# Designing a nanobody against very short patch repair endonuclease

The target is very short patch repair endonuclease from Alphaproteobacteria, a member of an enzyme family that nicks DNA at T:G mismatches. The site spans helices, strands and loops, and mixes aromatic, polar and charged residues.

Target sequence: MRAPRPDPDTSARMAMVRQRGTEIEATVATVLRELGLRYRKNVKKLPGSPDFANRSRNWAVFVNGCFWHHHTGCRRATIPKSNSDFWTTKFRDNRRRDARAIRRLRQDGYRVVVIWECERDRIRAKLGKILETCRIDSR

Starting nanobody: QLQLVESGGGLVQAGGSMRLSCAASGSVSDKLIGWHRQAPGKQRELVAAIEGEETFYDDSVKGRFTISRDNTKNTVYLQMNSLKVEDTAVYYCARIVIRRGSPYEYWGQGTQVTVSS

Modelled complex:
């Protein structure tokens, strides 16, 4: 772990790492490559500008941080004590925007996978679902 | 990718005023930009933010600090009045990216503000 001990310095460093999003995005990129999935990053042409996508194969991946939002059941789903109304509004607006984008992508035939920052141990399993097309019936 | 450069810091006596500037490499009119500060031995904290016509101020600076934006100069300002010794910190300008509920922030080098008693 260093799951952070709950001390102020550790929390600040972890917040900065989560704010960049580079660690979780890099892990997703690595797993995508290991699965043989070709992709482009930050695909602005698609609704919601997915972090990773392949337009010819109709899939998209969104990488969500747990910080500053209400990821149900996640210990990282916190709101700053001061100015909580401001952040609550910004998180709600962001969630609504994401939901519309995901709905639009799925209507266009895309497989959409959402990876939360707290789901590091589940990344491979969730991304593997991109490969599951017509092989599910064998189970 | 938006780059941000802070300037305007320095030494000021308590009760004085100072204006910080955050020059951006591109448009800031539709982006959430925040001023943060970090005092020695403390966590970095959000002081003020602006997005469109909406502003936010931490309670510790409300009424004393004003955040504003000049879209023609791609610059965000922090006007700091009635400065206190407790305002001493390195001030950082950052873009706050709230994507799917997770804020992403891009940090500059910071500008030191020192308030003497």
């Amino acid at each position: 772990m260093r799951a952070p001990r709950p001390d102020p310095d550790t929390s600040a460093r972890m917040a900065m790492v989560r704010q960049r999003g580079t660690e979780i995005e890099a892990t997703v990129a690595t797993v995508l490559r290991e699965l043989g999935l070709r992709y482009r990053k930050n695909v602005k042409k698609l609704p919601g500008s997915p972090d990773f996508a392949n337009r010819s194969r109709n899939w998209a991946v969104f990488v969500n941080g747990c910080f500053w939002h209400h990821h149900t059941g996640c210990r990282r789903a916190t709101i700053p004590k001061s100015n909580s109304d401001f952040w609550t509004t910004k998180f709600r607006d962001n969630r609504r925007r994401d939901a519309r984008a995901i709905r639009r992508l799925r209507q266009d035939g895309y497989r959409v996978v959402v990876i939360w920052e707290c789901e590091r141990d589940r990344i491979r399993a969730k991304l593997g679902k991109i490969l599951e097309t017509c092989r599910i019936d064998s189970r | 990718q938006l780059q941000l450069v802070e300037s305007g810091g320095g030494l000021v006596q308590a009760g004085g005023s100072m204006r910080l500037s955050c020059a951006a490499s591109g448009s800031v009119s539709d982006k959430l930009i925040g001023w943060h500060r970090q005092a020695p031995g403390k966590q970095r904290e959000l002081v003020a933010a602006i997005e469109g016509e909406e502003t936010f101020y931490d309670d510790s600076v409300k009424g004393r600090f004003t955040i504003s934006r000049d879209n023609t100069k791609n610059t965000v300002y922090l006007q700091m009045n009635s400065l206190k010794v407790e305002d001493t910190a390195v001030y950082y300008c950052a873009r706050i990216v709230i994507r799917r509920g997770s804020p992403y922030e891009y940090w500059g080098q910071g500008t030191q503000v020192t308030v003497s008693s």

All structures and outcomes here are computed, and none has been confirmed by experiment. Numbering runs sequentially along each chain rather than following an antibody scheme. Each variant is built on the working design, the best so far. At first this is the starting nanobody, which has no reliable bound pose.

1. How does I98N/G101S, in the CDR3 loop, stack up against the working design? Its predicted binding falls behind. Both positions gain small polar side chains, but neither design is placed confidently, so contacts cannot explain the loss.

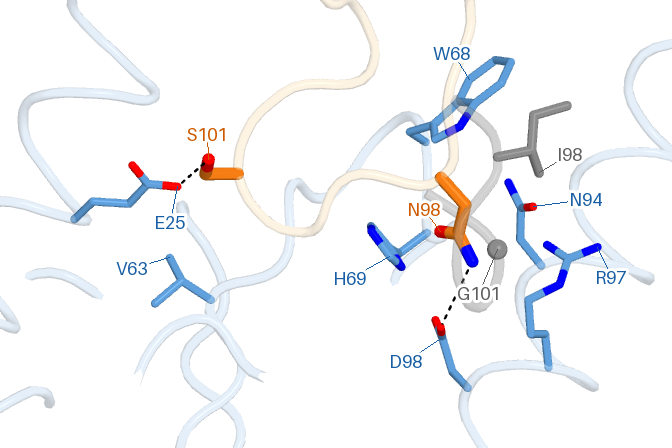
I98N/G101S near target Trp68, Asn94 and Arg97, with old side chains gray, new ones orange and target residues blue. Throughout, dashed lines are the polar contacts of just the one model drawn; some don't hold up in repeat predictions, and the text doesn't count them.

2. How does R99N/R100E change binding? It erodes predicted binding. CDR3 loses two positive charges and gains a negative one. Charge may matter, but there is no dependable pose in which to check, and the starting nanobody stays.

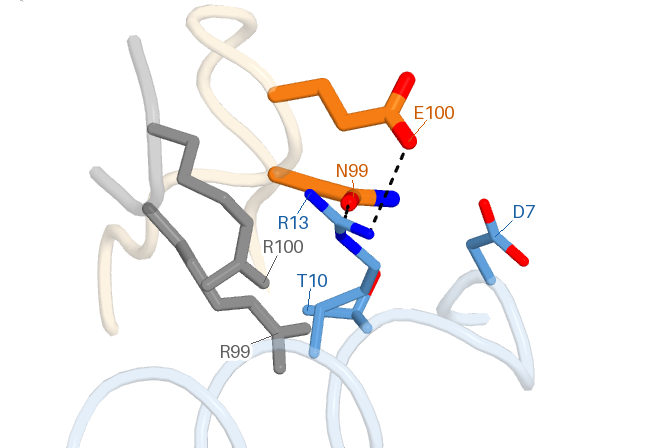
R99N/R100E with target Asp7, Thr10 and Arg13.

3. Does binding rise after G101R? No, the prediction stays flat. A long, positive side chain in place of this CDR3 glycine leaves the pose uncertain and is not kept.

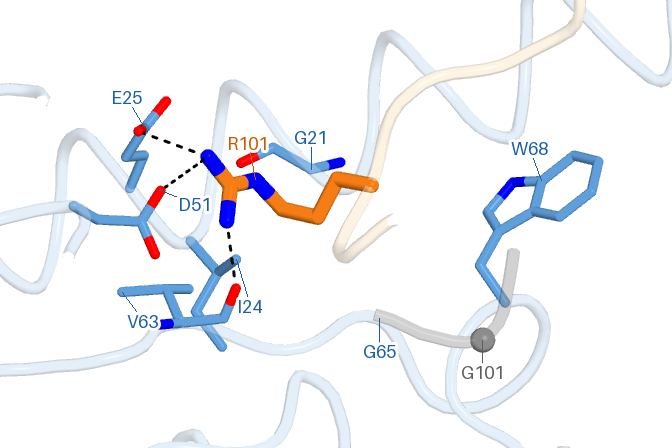
G101R with target Glu25, Asp51 and Trp68.

4. Does P103L help or hurt? It helps predicted binding greatly and joins the working design. A confident pose now appears, with CDR3 Leu103 resting against target Trp87. Leucine offers a nonpolar surface suited to that ring, and removing proline may also free the loop's backbone to fit the site.

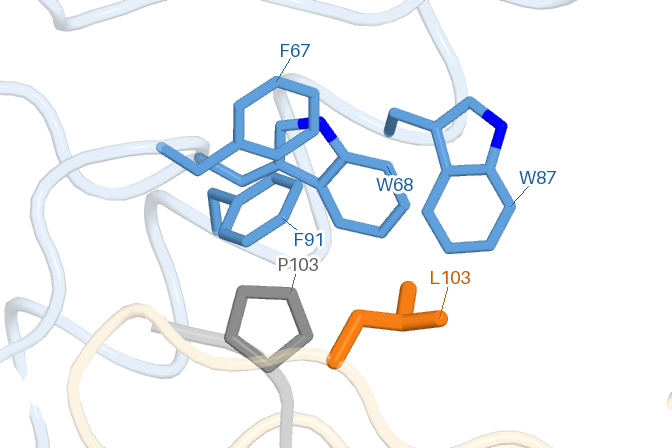
P103L with target Phe67, Trp68, Trp87 and Phe91.

5. How does I98W/G101H compare with the working design? It is roughly level in predicted binding and is set aside. Binder Ile98 lies against target Trp87, Lys90, Phe91 and Asn94; tryptophan loses Asn94 but reaches Trp68 and Phe86. Binder position 101 trades a backbone hydrogen bond to target Asn94 for a histidine bond to Asp51. The pose shifts, and gains plausibly cancel losses.

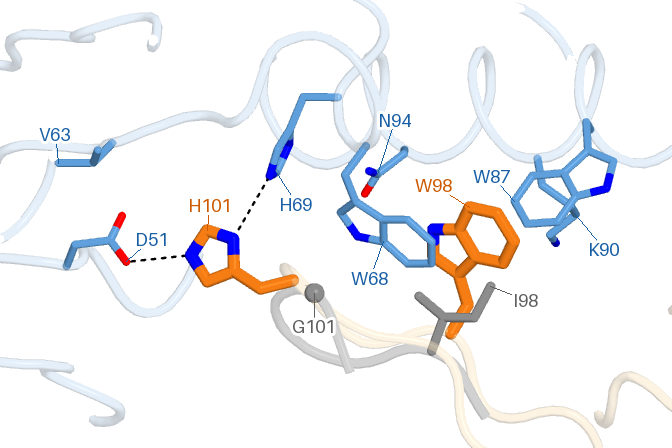
I98W/G101H with target Asp51, Trp68, Trp87 and Asn94.

6. What does F56Y, in CDR2, do to binding? It leaves predicted binding as is. Binder Phe56 packs against target Asn83 and Phe86, whereas tyrosine, in a shifted pose, keeps only Phe86. Its hydroxyl finds no hydrogen bond to the target, and phenylalanine stays.

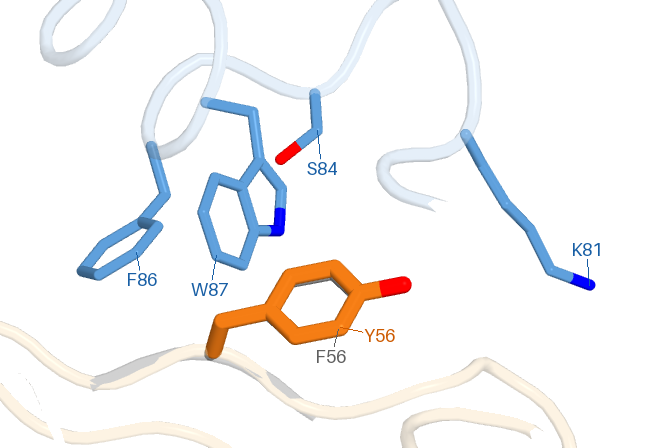
F56Y with target Lys81, Ser84, Phe86 and Trp87.

7. Does binding rise after R99A? No, it is predicted to stay flat. CDR3 Arg99 hydrogen bonds to the backbone of target Ser49, while alanine only grazes target Asn94. That bond seems dispensable in this design, though arginine is retained.

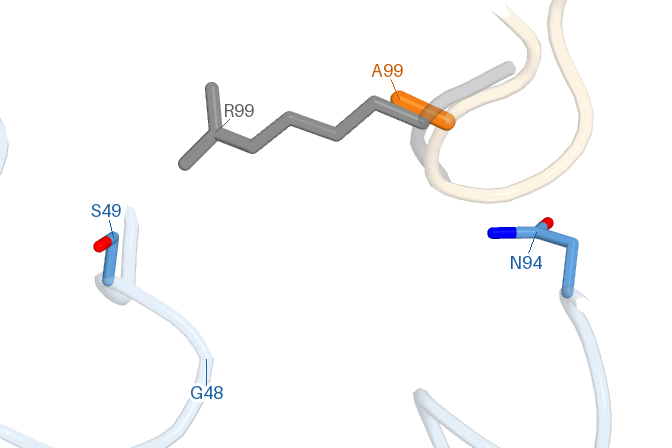
R99A with target Gly48, Ser49 and Asn94.

8. Does Y106H help or hurt? Neither, by prediction. CDR3 Tyr106 only brushes target Met14, and histidine makes no lasting contact, so there is probably little to lose here. Tyrosine stays.

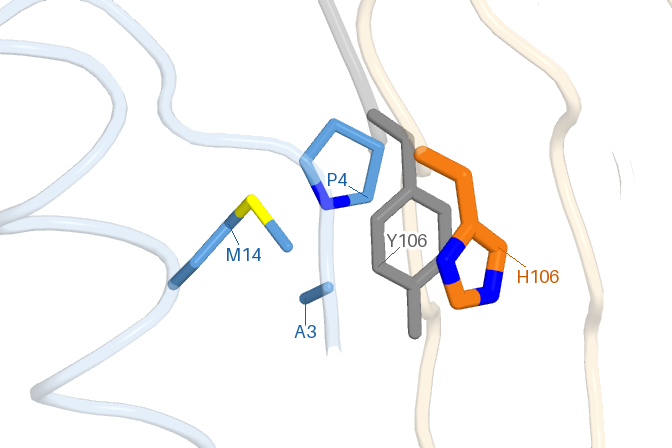
Y106H with target Ala3, Pro4 and Met14.

9. How does I98T stack up against the working design? It falls far behind in predicted binding and is dropped. Binder Ile98 fits against Trp87, Lys90, Phe91 and Asn94 on a target helix, but with threonine the nanobody can no longer be placed reliably. The shorter, more polar side chain probably covers this largely nonpolar patch poorly.

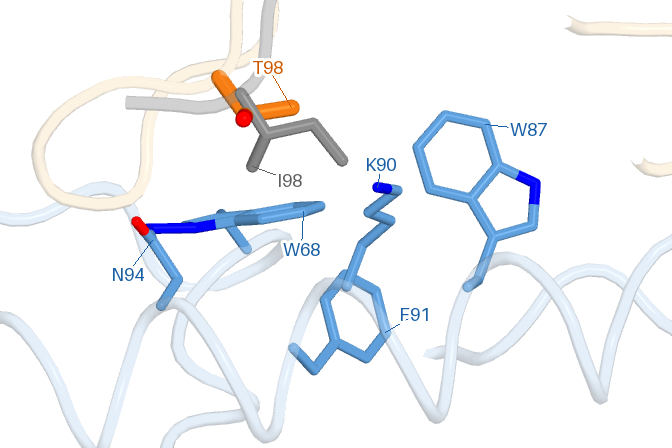
I98T with target Trp87, Lys90, Phe91 and Asn94.

10. How does F56Y/R100H change binding? It boosts predicted binding, and both substitutions are kept. In a shifted pose, binder Tyr56 packs against target Asn83 and Phe86 and adds a hydrogen bond to Asn83. Binder His100 replaces arginine's salt bridge to target Asp51 with a hydrogen bond, gives up bonds to Ser49 and Asn94, and gains packing against Pro50. It preserves the contacts with target Gly48, Phe62, Asn64 and Gly65. Since F56Y alone is neutral, the compact histidine ring appears to contribute, either by itself or together with tyrosine.

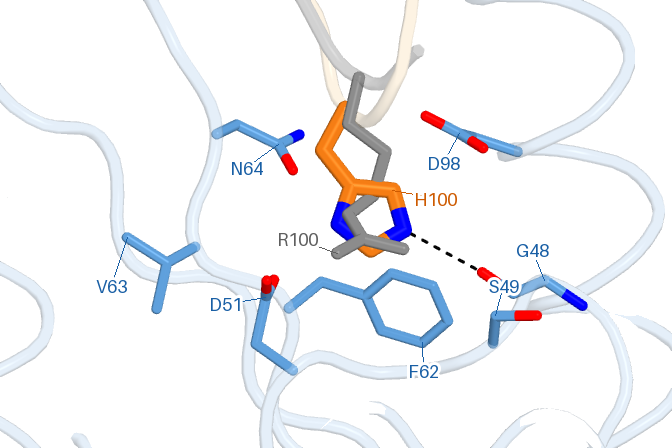
R100H with target Gly48, Asp51, Phe62 and Asn64.

11. Does binding rise after V97I? No, the prediction holds steady, and valine stays. Neither side chain at this CDR3 position keeps contact with the target, so the extra carbon apparently has nothing to engage.

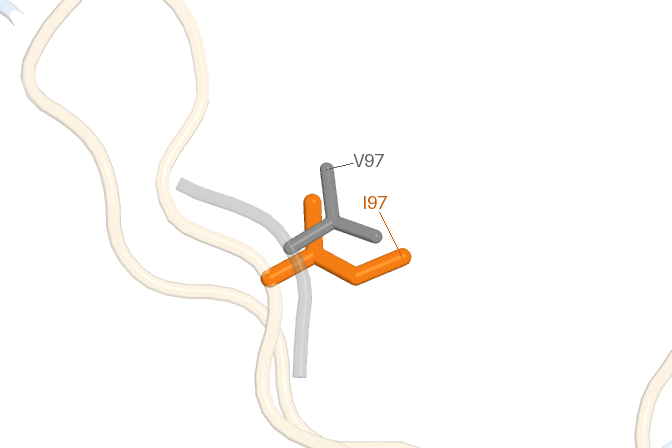
V97I, with no target residue near enough to draw.

12. Does V28I/E105M help or hurt? It helps predicted binding, and the pair carries forward. CDR1 position 28 remains off the interface, while CDR3 Met105 just reaches target Trp87, unlike the glutamate. As the pose shifts, binder Leu32 meets target Lys90, binder Asp58 hydrogen bonds to target Asn83, and binder Leu103 leaves target Phe91. The gain may come from this resettling, and neither substitution can be credited alone.

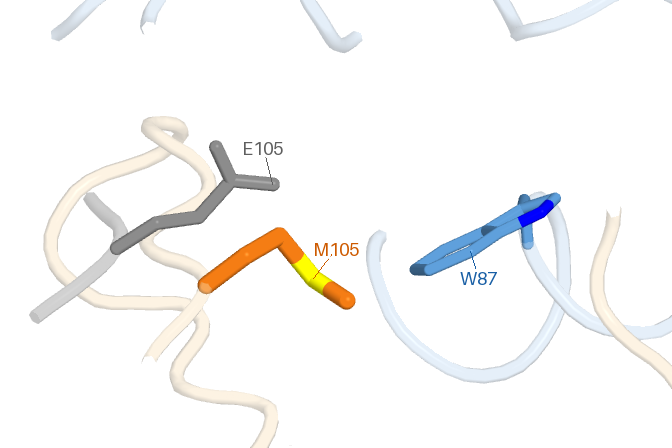
E105M with target Trp87.

13. Where does M105Q stand against the working design? It is roughly level in predicted binding. The pose moves, but glutamine skims target Trp87 much as methionine does, suggesting that this edge position need not be hydrophobic. Methionine stays.

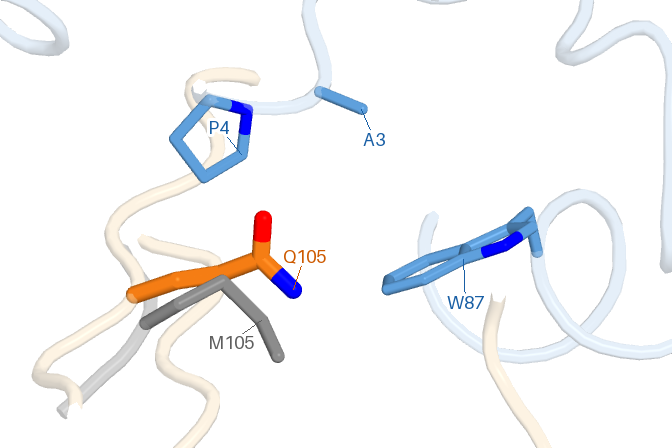
M105Q with target Ala3, Pro4 and Trp87.

14. What does R99N/H100N do to binding? It sharply erodes predicted binding and is discarded. Binder Arg99 by now forms a salt bridge with target Asp51 and hydrogen bonds to Asn42 and the Ser49 backbone, all lost with asparagine. Binder Asn100 keeps the backbone bond to target Gly65 and touches Asn64, but loses Gly48, Pro50, Asp51 and Phe62. Abandoning Asp51 may be especially costly, since the harmless R99A still had binder Arg100 available to it. The two substitutions' effects cannot be separated here.

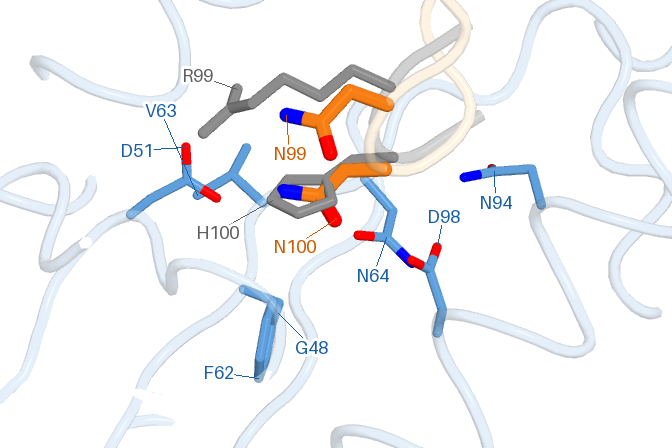
R99N/H100N with target Gly48, Asp51, Phe62 and Asn64.

15. Does binding rise after Y56S/I98Y? No, it falls steeply in the prediction, and the pair is rejected. No reliable pose survives. Serine removes the ring that lies against target Asn83 and Phe86, while tyrosine may fit awkwardly beside target Trp87 and Phe91. Either could be responsible, and bulk alone is a doubtful explanation because I98W/G101H is tolerated.

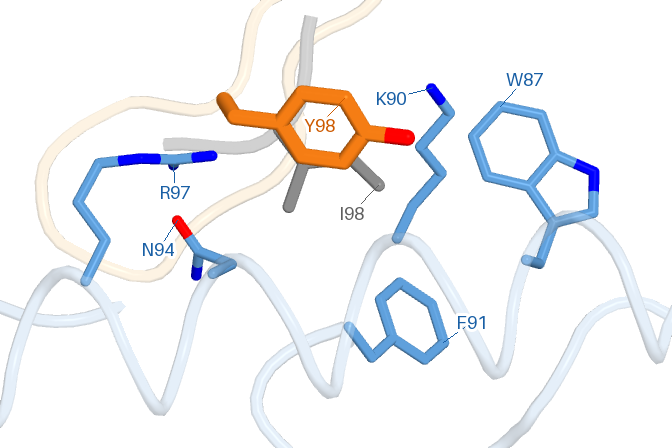
I98Y with target Trp87, Lys90, Phe91 and Asn94.

16. Does L103W help or hurt? It hurts predicted binding, so leucine stays. Binder Leu103 now contacts target Trp68 and Trp87, whereas tryptophan contacts Trp87 and Phe91. The pose shifts, bringing binder Leu32 and Ala49 onto target Trp87 but pulling framework Leu46 off target Asn83 and Phe86. The large ring may force a poorer overall fit, despite a new salt bridge from binder Glu54 to target Lys90.

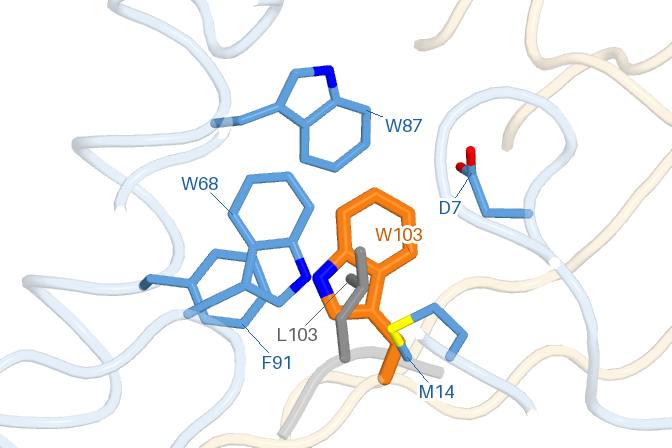
L103W with target Trp68, Trp87 and Phe91.

17. How does S102W stack up against the working design? It comes out ahead in predicted binding and is kept. CDR3 Ser102 scarcely reaches target Gly65 and Phe91. Tryptophan spreads over target Gly21, Ile24, Asn64, Gly65 and Glu117 and hydrogen bonds to the Val63 backbone. Its indole, a broad ring with an NH donor, seems to fill space that serine leaves empty. The pose also adjusts, giving binder Glu54 a salt bridge to target Lys90.

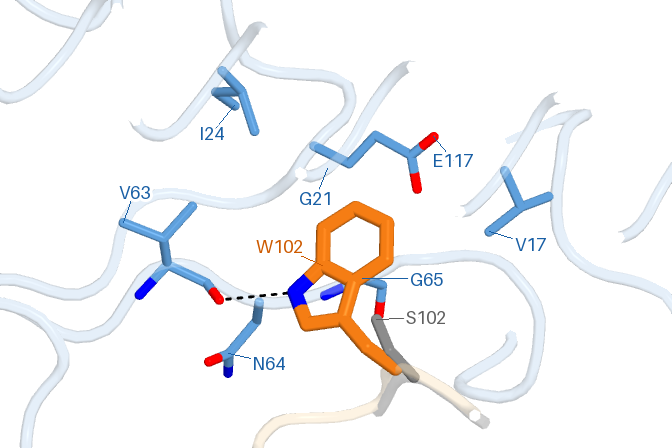
S102W with target Gly21, Ile24, Val63, Asn64 and Glu117.

The best design overall carries V28I/F56Y/R100H/S102W/P103L/E105M. It has a confidently modelled interface and is predicted to bind far better than the starting nanobody.

Final sequence: QLQLVESGGGLVQAGGSMRLSCAASGSISDKLIGWHRQAPGKQRELVAAIEGEETYYDDSVKGRFTISRDNTKNTVYLQMNSLKVEDTAVYYCARIVIRHGWLYMYWGQGTQVTVSS

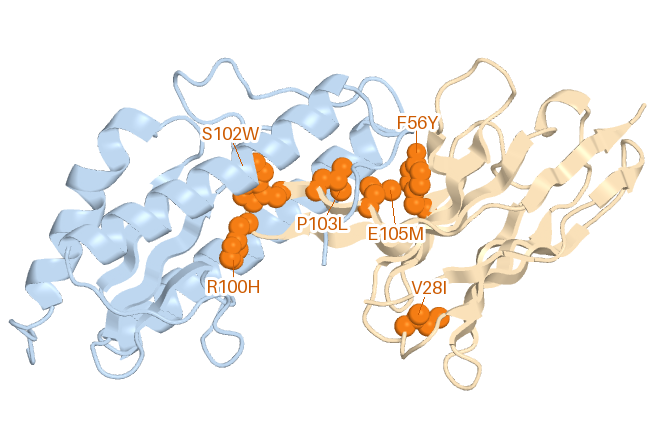
The final complex, with the target pale blue, the binder pale orange and side chains that differ from the start as orange spheres.

The predictions favor a CDR3 that pairs nonpolar packing with a polar anchor. Binder Ile96, Ile98 and Leu103 gather around target Trp87, with Ile98 also covering Lys90, Phe91 and Asn94. Binder Arg99 and His100 supply a positive charge and hydrogen bonds to target Asp51 and the nearby backbone, while Trp102 adds a broad aromatic surface beside target Ile24 and Asn64. In CDR2, an aromatic ring at position 56 suits target Asn83 and Phe86, and binder Glu51 and Glu54 pair with target Lys90. Binder positions 97, 105 and 106 tolerate the single substitutions tried.

The predictions disfavor threonine at binder position 98, proline or tryptophan at 103, replacing both partners of target Asp51 with asparagine, and combining serine at 56 with tyrosine at 98.